The starting design is a nanobody modelled against the biopolymer transport protein ExbD/TolR from Pseudomonadota.

Target: MVTLVVDFDNSLTWNGQPINGEADLQAHLREIASGPEASRPEFHLQPNRLADYKTVIHVMADAQRLGVTKLVIVGQEQFADGK

Starting design: QVQLQESGGGLVQAGGSLRLSCAASGRTFELAIMGWYRQAPGKERELVATIQSSGTIYYADSVRGRFTIARDNAKNTVYLQMNSLNPEDTAVYYCNALAKDDDGILFEFYWGQGTQVTVSS

Modelled complex:
């Protein structure tokens, strides 16, 4: 299982470690999207409710462009309800 | 399973307009996000616009003010109105949806097959 946290200041943390820039994020995403699907870790996205939507959507765009097909979203109220 | 079907692409002169449509079928319980990506020859696929079921919208900076995204939740259809087109908008446009399963904890991305938009000078 891999957890990507988008924090209130829009900083990114990958399994508790800071992500330093777009290239670092993309490298992590490429790694989890590689190989047979059965061997790929679950990808969990945990956006802070105060994180900018622009940041969250760009993370999702990178993930799916790089081959991530499924994710668990923690705190999905902003996507399920959208109020 | 969700199937996405794009339509509305074609050839248009610079300064012109096109309207793309994407209809979702199959499992339609909750399409949390629908949107559009595009891929020009030799380039990576890039995000163009998204719209949540709530109506929250994102536009890429390159299309803001020229493109308008809308969705009809009753028809599970998303539209992209593209105005003031220029040759750099030439690309295959892909519909995309993020679907939530019944449990509300797992989400899956779906792609359409793409529709070609060509903007000539």
């Amino acid at each position: 299982m891999v957890t990507l946290v988008v924090d209130f200041d829009n900083s990114l943390t990958w399994n508790g470690q800071p992500i330093n820039g777009e290239a670092d994020l993309q490298a992590h995403l490429r790694e989890i999207a590689s190989g047979p699907e059965a061997s790929r870790p679950e990808f969990h996205l945990q956006p802070n409710r105060l994180a900018d939507y622009k940041t969250v959507i760009h993370v999702m765009a990178d993930a799916q462009r790089l081959g991530v097909t499924k994710l668990v979203i923690v705190g999905q109220e902003q996507f399920a309800d959208g109020k | 399973q969700v199937q996405l079907q794009e339509s509305g692409g074609g050839l248009v002169q610079a300064g012109g307009s096109l309207r793309l449509s994407c209809a979702a079928s199959g499992r339609t319980f909750e399409l949390a996000i629908m949107g559009w990506y595009r891929q020009a020859p030799g380039k990576e696929r890039e995000l163009v616009a998204t719209i949540q079921s709530s109506g929250t919208i994102y536009y890429a900076d390159s299309v803001r003010g020229r493109f308008t995204i809308a969705r009809d939740n009753a028809k599970n259809t998303v539209y992209l109105q593209m105005n003031s087109l220029n040759p750099e908008d030439t690309a295959v446009y892909y519909c995309n949806a993020l679907a939530k399963d019944d449990d509300g904890i797992l989400f899956e991305f779906y792609w359409g097959q793409g529709t070609q938009v060509t903007v000539s000078s």

All structures and outcomes here are model predictions, and experiments might show different effects on binding. Numbering is sequential along each chain, rather than by an antibody scheme.

The binder's CDR2 and nearby framework cover the target helix carrying Y53, I57 and Q64. CDR3 runs along a target strand, where binder F107 and F109 make backbone hydrogen bonds to target L71 and T69. CDR1 meets target F79, on another helix. Each step alters the working design, the best so far, and is compared with it.

Step 1 is Y58H, in CDR2. The tyrosine lies against target Y53, K54, I57 and H58, hydrogen-bonding to the last. The variant is far less likely to bind, by the model, which cannot place it with confidence. Histidine's smaller ring probably cannot span the same stretch of helix.

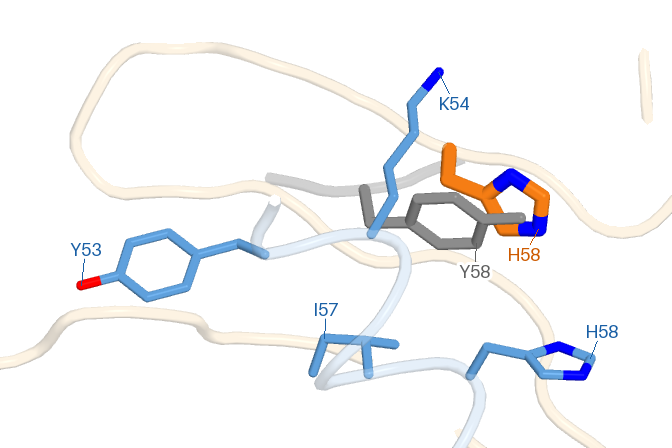
Y58H by target Y53, K54, I57 and H58; close-ups show old side chains gray, new ones orange and target residues blue. Dashes in these pictures mark polar contacts in a single prediction; a bond that most other predictions lack is treated as absent in the text.

Step 2 pairs E30S in CDR1 with F107V in CDR3. The glutamate has no stable target contact, while the phenylalanine rests on target L71 and I73. Together they are predicted to impair binding severely, and no reliable complex emerges. The lost ring is the likelier cause, though this pair cannot establish that.

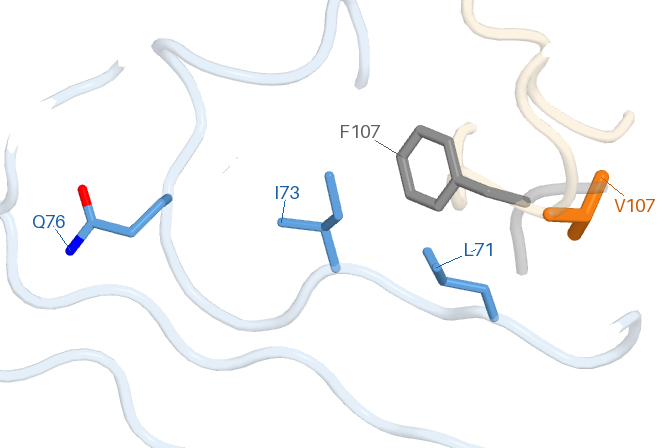
F107V with target L71, I73 and Q76.

Step 3 combines A32L in CDR1 and S54G in CDR2. The alanine touches target F79, and the serine grazes target D81, G82 and K83. The result is a better predicted binder and becomes the working design. Leucine keeps the F79 contact, glycine sits lightly by target F79, A80 and G82, and binder Q52 gains a hydrogen bond to the F79 backbone. More nonpolar surface and a more pliable turn could both help.

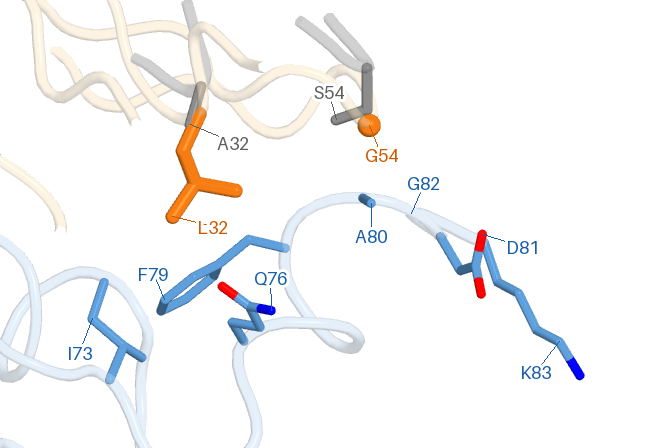
A32L and S54G with target I73, Q76 and F79 through K83.

Step 4, I33M, replaces a CDR1 isoleucine now touching target I57 and M60. This is expected to be a weaker binder. Methionine retains only I57, which binder T50 stops touching. A flexible, unbranched chain may fill this space less snugly.

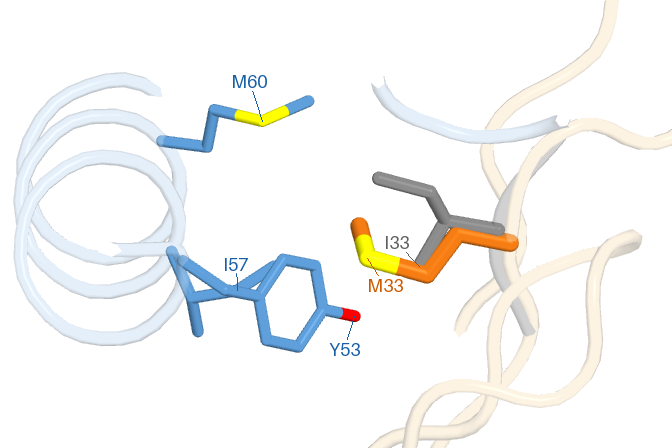
I33M with target Y53, I57 and M60.

Step 5, Y58I, again replaces the tyrosine spanning target Y53, K54, I57 and H58. The substitution is computed to be strongly unfavorable, leaving the binder's placement uncertain. Taken with histidine, this suggests that neither a small ring nor hydrophobicity alone replaces tyrosine's reach and hydroxyl.

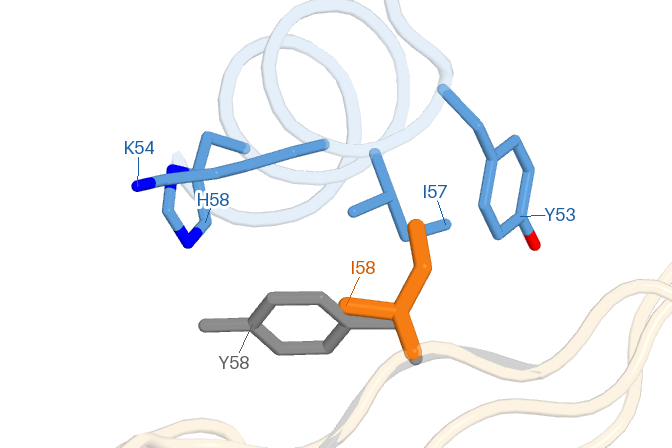
Y58I laid onto the earlier pose, with target Y53, K54, I57 and H58.

Step 6 is L98K, at a CDR3 leucine resting on target M60. By the model, binding becomes much less likely, and no dependable arrangement is found. Burying a charge in this nonpolar patch is probably costly.

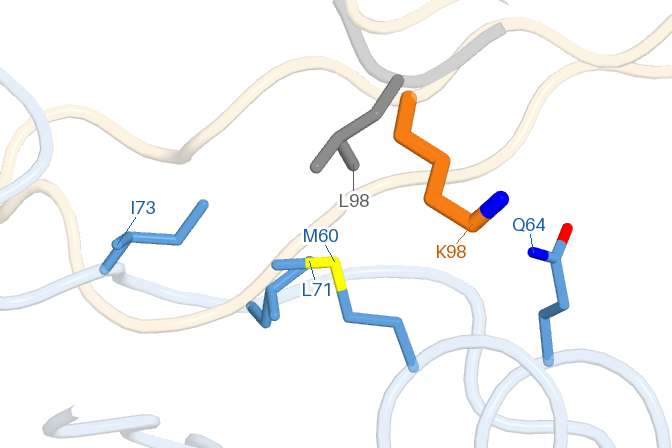
L98K laid onto the earlier pose, with target M60, Q64, L71 and I73.

Step 7 makes L32M and Q52W. Both old residues touch target F79, and the CDR2 glutamine also bonds to its backbone and meets target Y53. The variant is a much poorer predicted binder. Methionine finds no lasting contact. Tryptophan reaches target I57, M60 and F79 without the hydrogen bond, while binder I33 loses I57 and M60, so the large ring may be crowding its neighbor out.

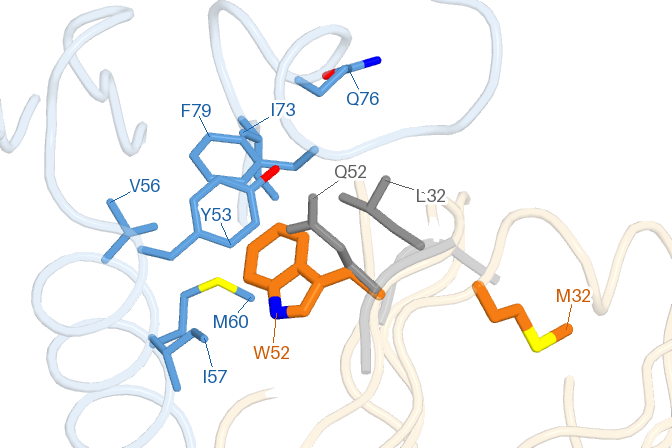
Q52W and L32M with target Y53, V56, I57, M60, I73, Q76 and F79.

Step 8 is F107V alone. Here the phenylalanine lies against target I73 and Q76 and pairs its backbone with target L71. The substitution is predicted to impair binding greatly, and the complex is no longer modelled reliably. Valine can form the same backbone bond, so the ring's packing is probably what holds this stretch in place.

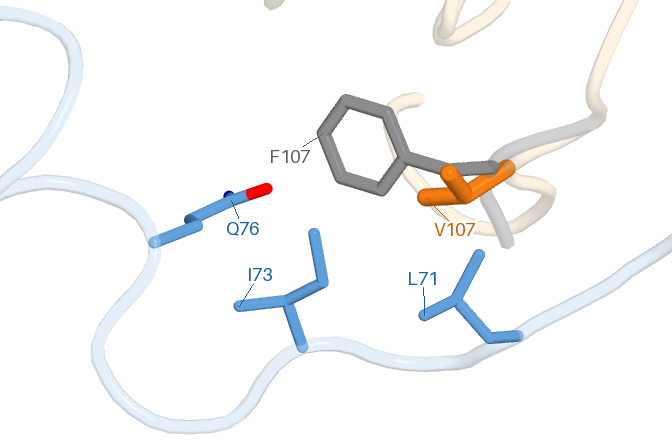
F107V laid onto the earlier pose, with target L71, I73 and Q76.

Step 9 joins G54R to N96L. The glycine skims target F79, A80 and G82, and the CDR3 asparagine hydrogen-bonds to target Q64. A weaker binder is expected. Arginine only brushes target A80 and D81, leucine has no consistent partner, and binder Y37 also loses its bond to Q64. Leaving that amide without these partners may be the cost, though arginine could contribute.

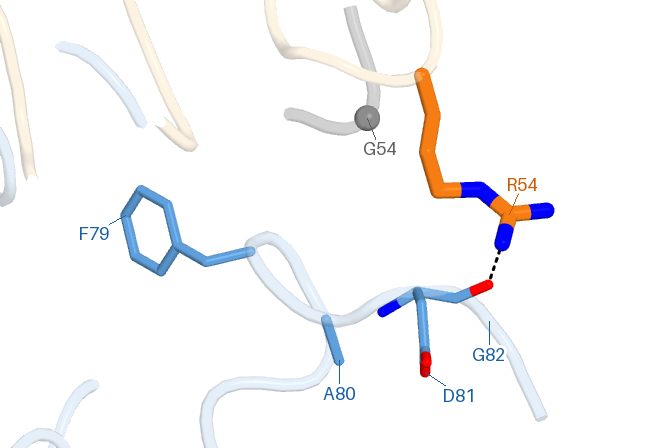
G54R with target F79, A80, D81 and G82.

Step 10, L32V, shortens the side chain touching target F79. This is computed to be unfavorable. Valine makes no regular contact, and binder T50 loses a hydrogen bond to target Y53. Leucine's extra length seems to matter for reaching the F79 ring.

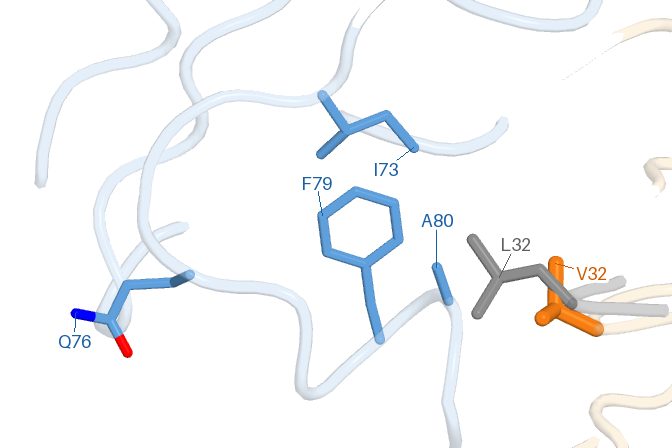
L32V with target I73, Q76, F79 and A80.

Step 11 combines Y58H with I105R. The tyrosine covers target Y53, K54, I57 and H58, and the CDR3 isoleucine touches target V72. The pair gives a far poorer predicted binder. Histidine keeps only Y53 and K54, while arginine trades V72 for a salt bridge with target E42. That bridge apparently cannot offset the losses, consistent with step 1.

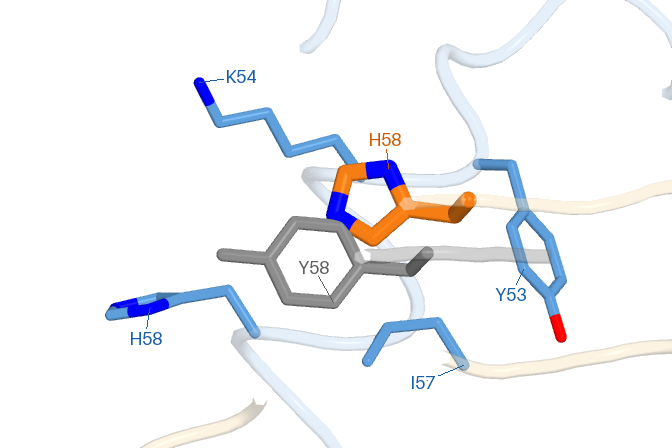
Y58H with target Y53, K54, I57 and H58.

Step 12 is F109T, where the CDR3 ring touches target Q64, T69 and L71. Predicted binding is about unchanged, and the working design stays. Threonine gives up L71 but keeps the backbone bond to T69 and adds a hydrogen bond to Q64. The polar contact may compensate for the lost packing.

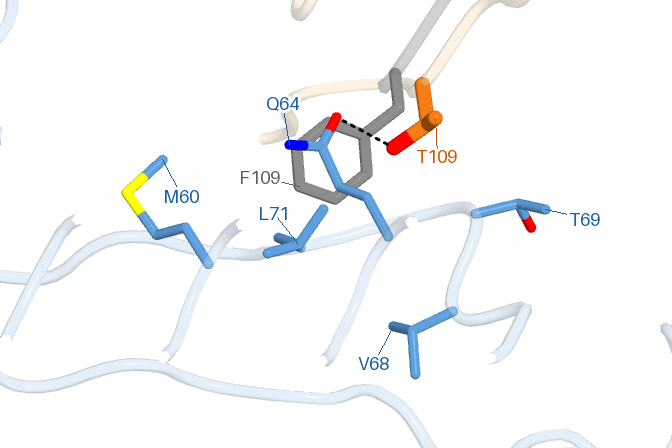
F109T with target M60, Q64, V68, T69 and L71.

Step 13, I33Y, puts a ring in place of the isoleucine touching target I57 and M60. The model makes this variant less likely to bind. Tyrosine keeps only M60, suggesting that shape matters more here than added bulk.

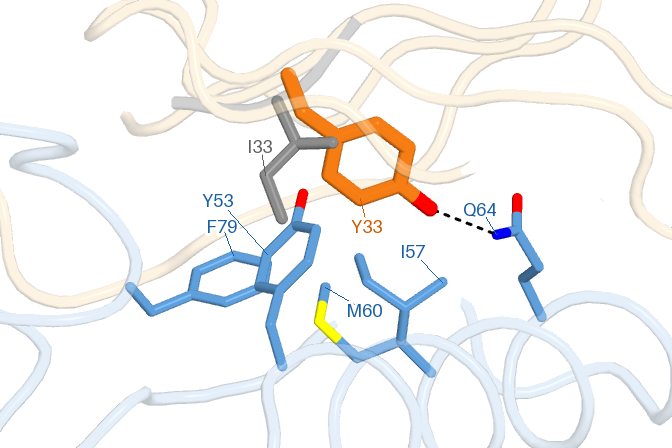
I33Y with target Y53, I57, M60, Q64 and F79.

Step 14, I33A, trims that same isoleucine beside target I57 and M60. The variant is expected to be a much weaker binder. Alanine holds neither contact and probably leaves a gap. Among the residues tried here, only isoleucine bridges both.

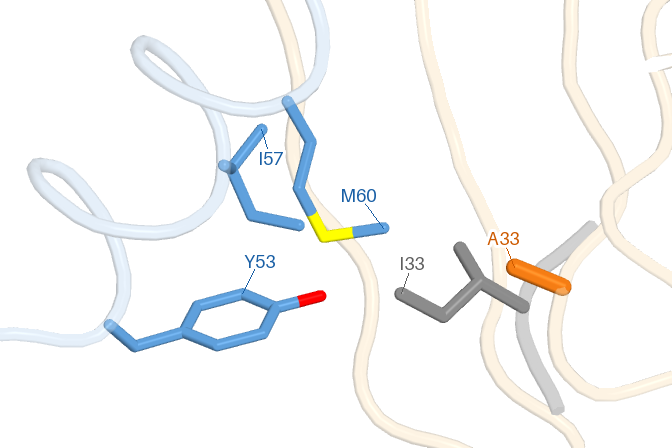
I33A with target Y53, I57 and M60.

Step 15 makes L98F and L106H in CDR3. The first leucine touches target M60, the second target K70 and L71. Predicted binding stays roughly level, so neither is kept. Phenylalanine extends to target L71 and I73, and histidine hydrogen-bonds to target E42, but binder Y37 and N96 lose their bonds to target Q64. Gains and losses may cancel.

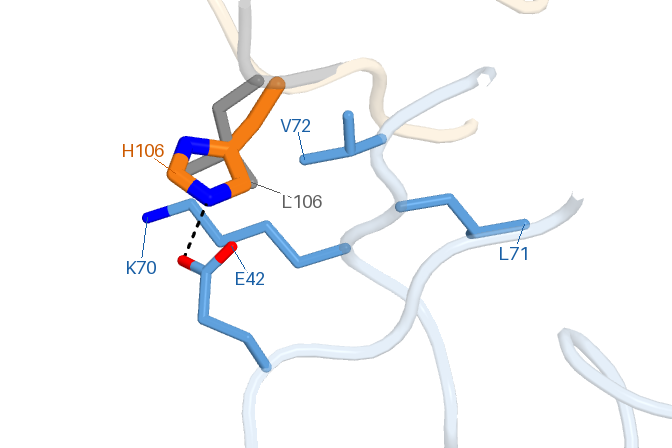
L106H with target E42, K70, L71 and V72.

Step 16 pairs N96L with I105V, at residues that respectively hydrogen-bond to target Q64 and touch target V72. The combination is computed to be highly unfavorable. The binder shifts, leucine makes no firm contact, and valine scarcely reaches V72. As in step 9, binder Y37 lets go of Q64 and binder I33 leaves target I57 and M60. This casts suspicion on N96L without isolating it.

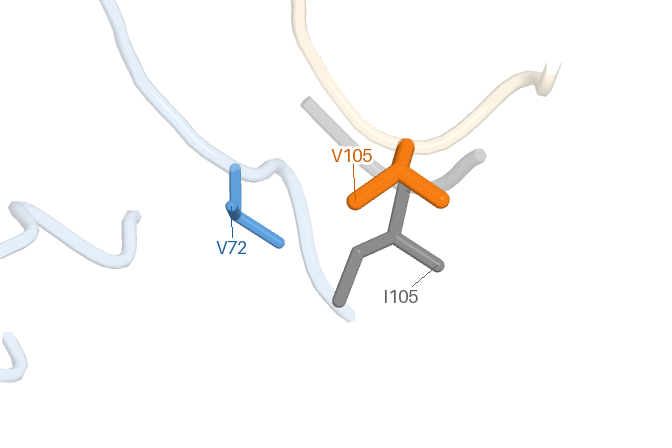
I105V with target V72.

Step 17 is T56Y, at a CDR2 threonine touching target Y53. It is predicted to improve binding and joins the working design. Tyrosine keeps Y53 and reaches target G82, hydrogen-bonding to its backbone. The longer aromatic side chain plausibly links the helix to the target's tail.

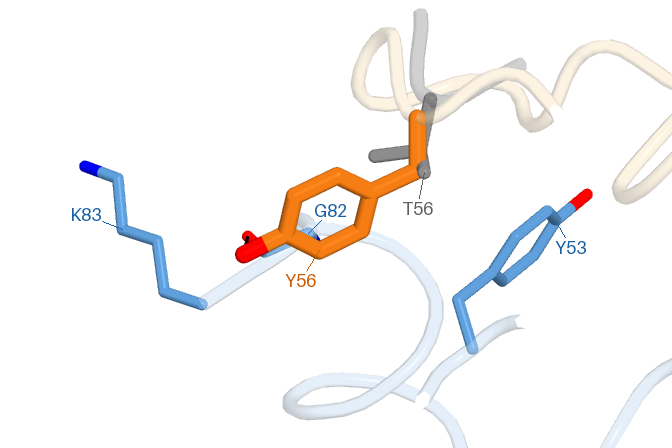
T56Y with target Y53, G82 and K83.

Step 18 combines I51T and F107G. The CDR2 isoleucine just grazes target Y53, while the phenylalanine touches target L71, I73 and Q76. The variant is far less likely to bind, by the model, and has no trustworthy placement. Losing the ring would suffice, judging from step 8, but threonine's share is unknown.

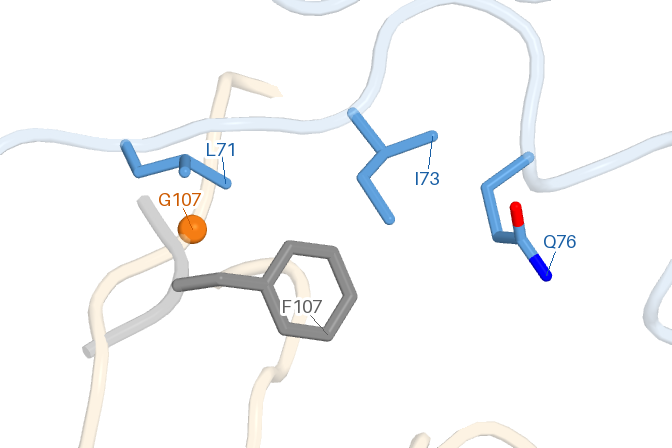
F107G with target L71, I73 and Q76.

Step 19 is Q52S. The glutamine now touches target Y53 and A80 and bonds to the backbones of target F79 and A80. The variant is expected to be a stronger binder and is carried forward. Serine keeps Y53 and the F79 bond. Binder G54 switches its backbone bond from A80 to F79, and binder Y56 gains contact with F79. A small polar residue probably lets CDR2 close around that part of the target.

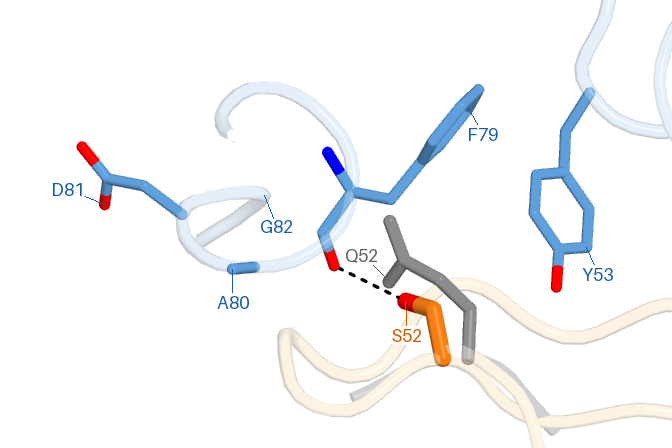
Q52S with target Y53 and F79 through G82.

The best design overall carries A32L, Q52S, S54G and T56Y. It is a far better predicted binder than the start, with a confidently modelled interface.

Final design: QVQLQESGGGLVQAGGSLRLSCAASGRTFELLIMGWYRQAPGKERELVATISSGGYIYYADSVRGRFTIARDNAKNTVYLQMNSLNPEDTAVYYCNALAKDDDGILFEFYWGQGTQVTVSS

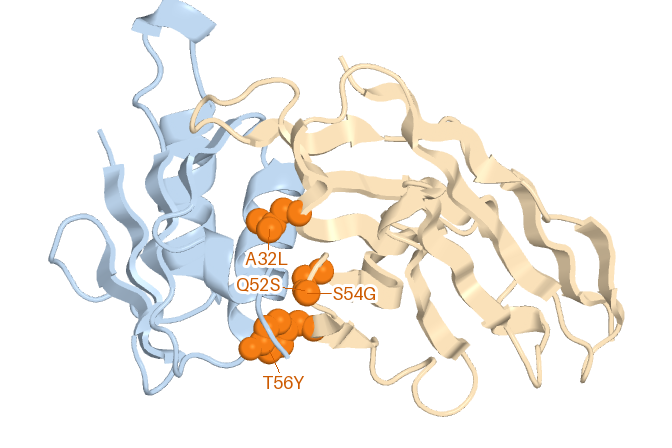
The final complex, target pale blue and binder pale orange, with side chains that differ from the start as orange spheres.

The predictions favor a binder that covers the target's Y53 helix, pairs with its strand and closes around its F79. On the helix, they favor tyrosine at binder position 58, isoleucine at 33 to bridge target I57 and M60, and a nonpolar residue at 98. Asparagine at 96 seems worth keeping for target Q64, although it is never changed alone. Along the strand, binder 107 needs its phenylalanine ring, whereas 109 tolerates a threonine that preserves the backbone pairing. Around target F79, the preferred set is leucine at binder 32, serine at 52, glycine at 54 and tyrosine at 56.

The predictions argue against shrinking binder 32, 58 or 107, reshaping 33, placing a charge at 98 and, less certainly, crowding 52. A new salt bridge at the edge does not appear to make up for lost packing in the center.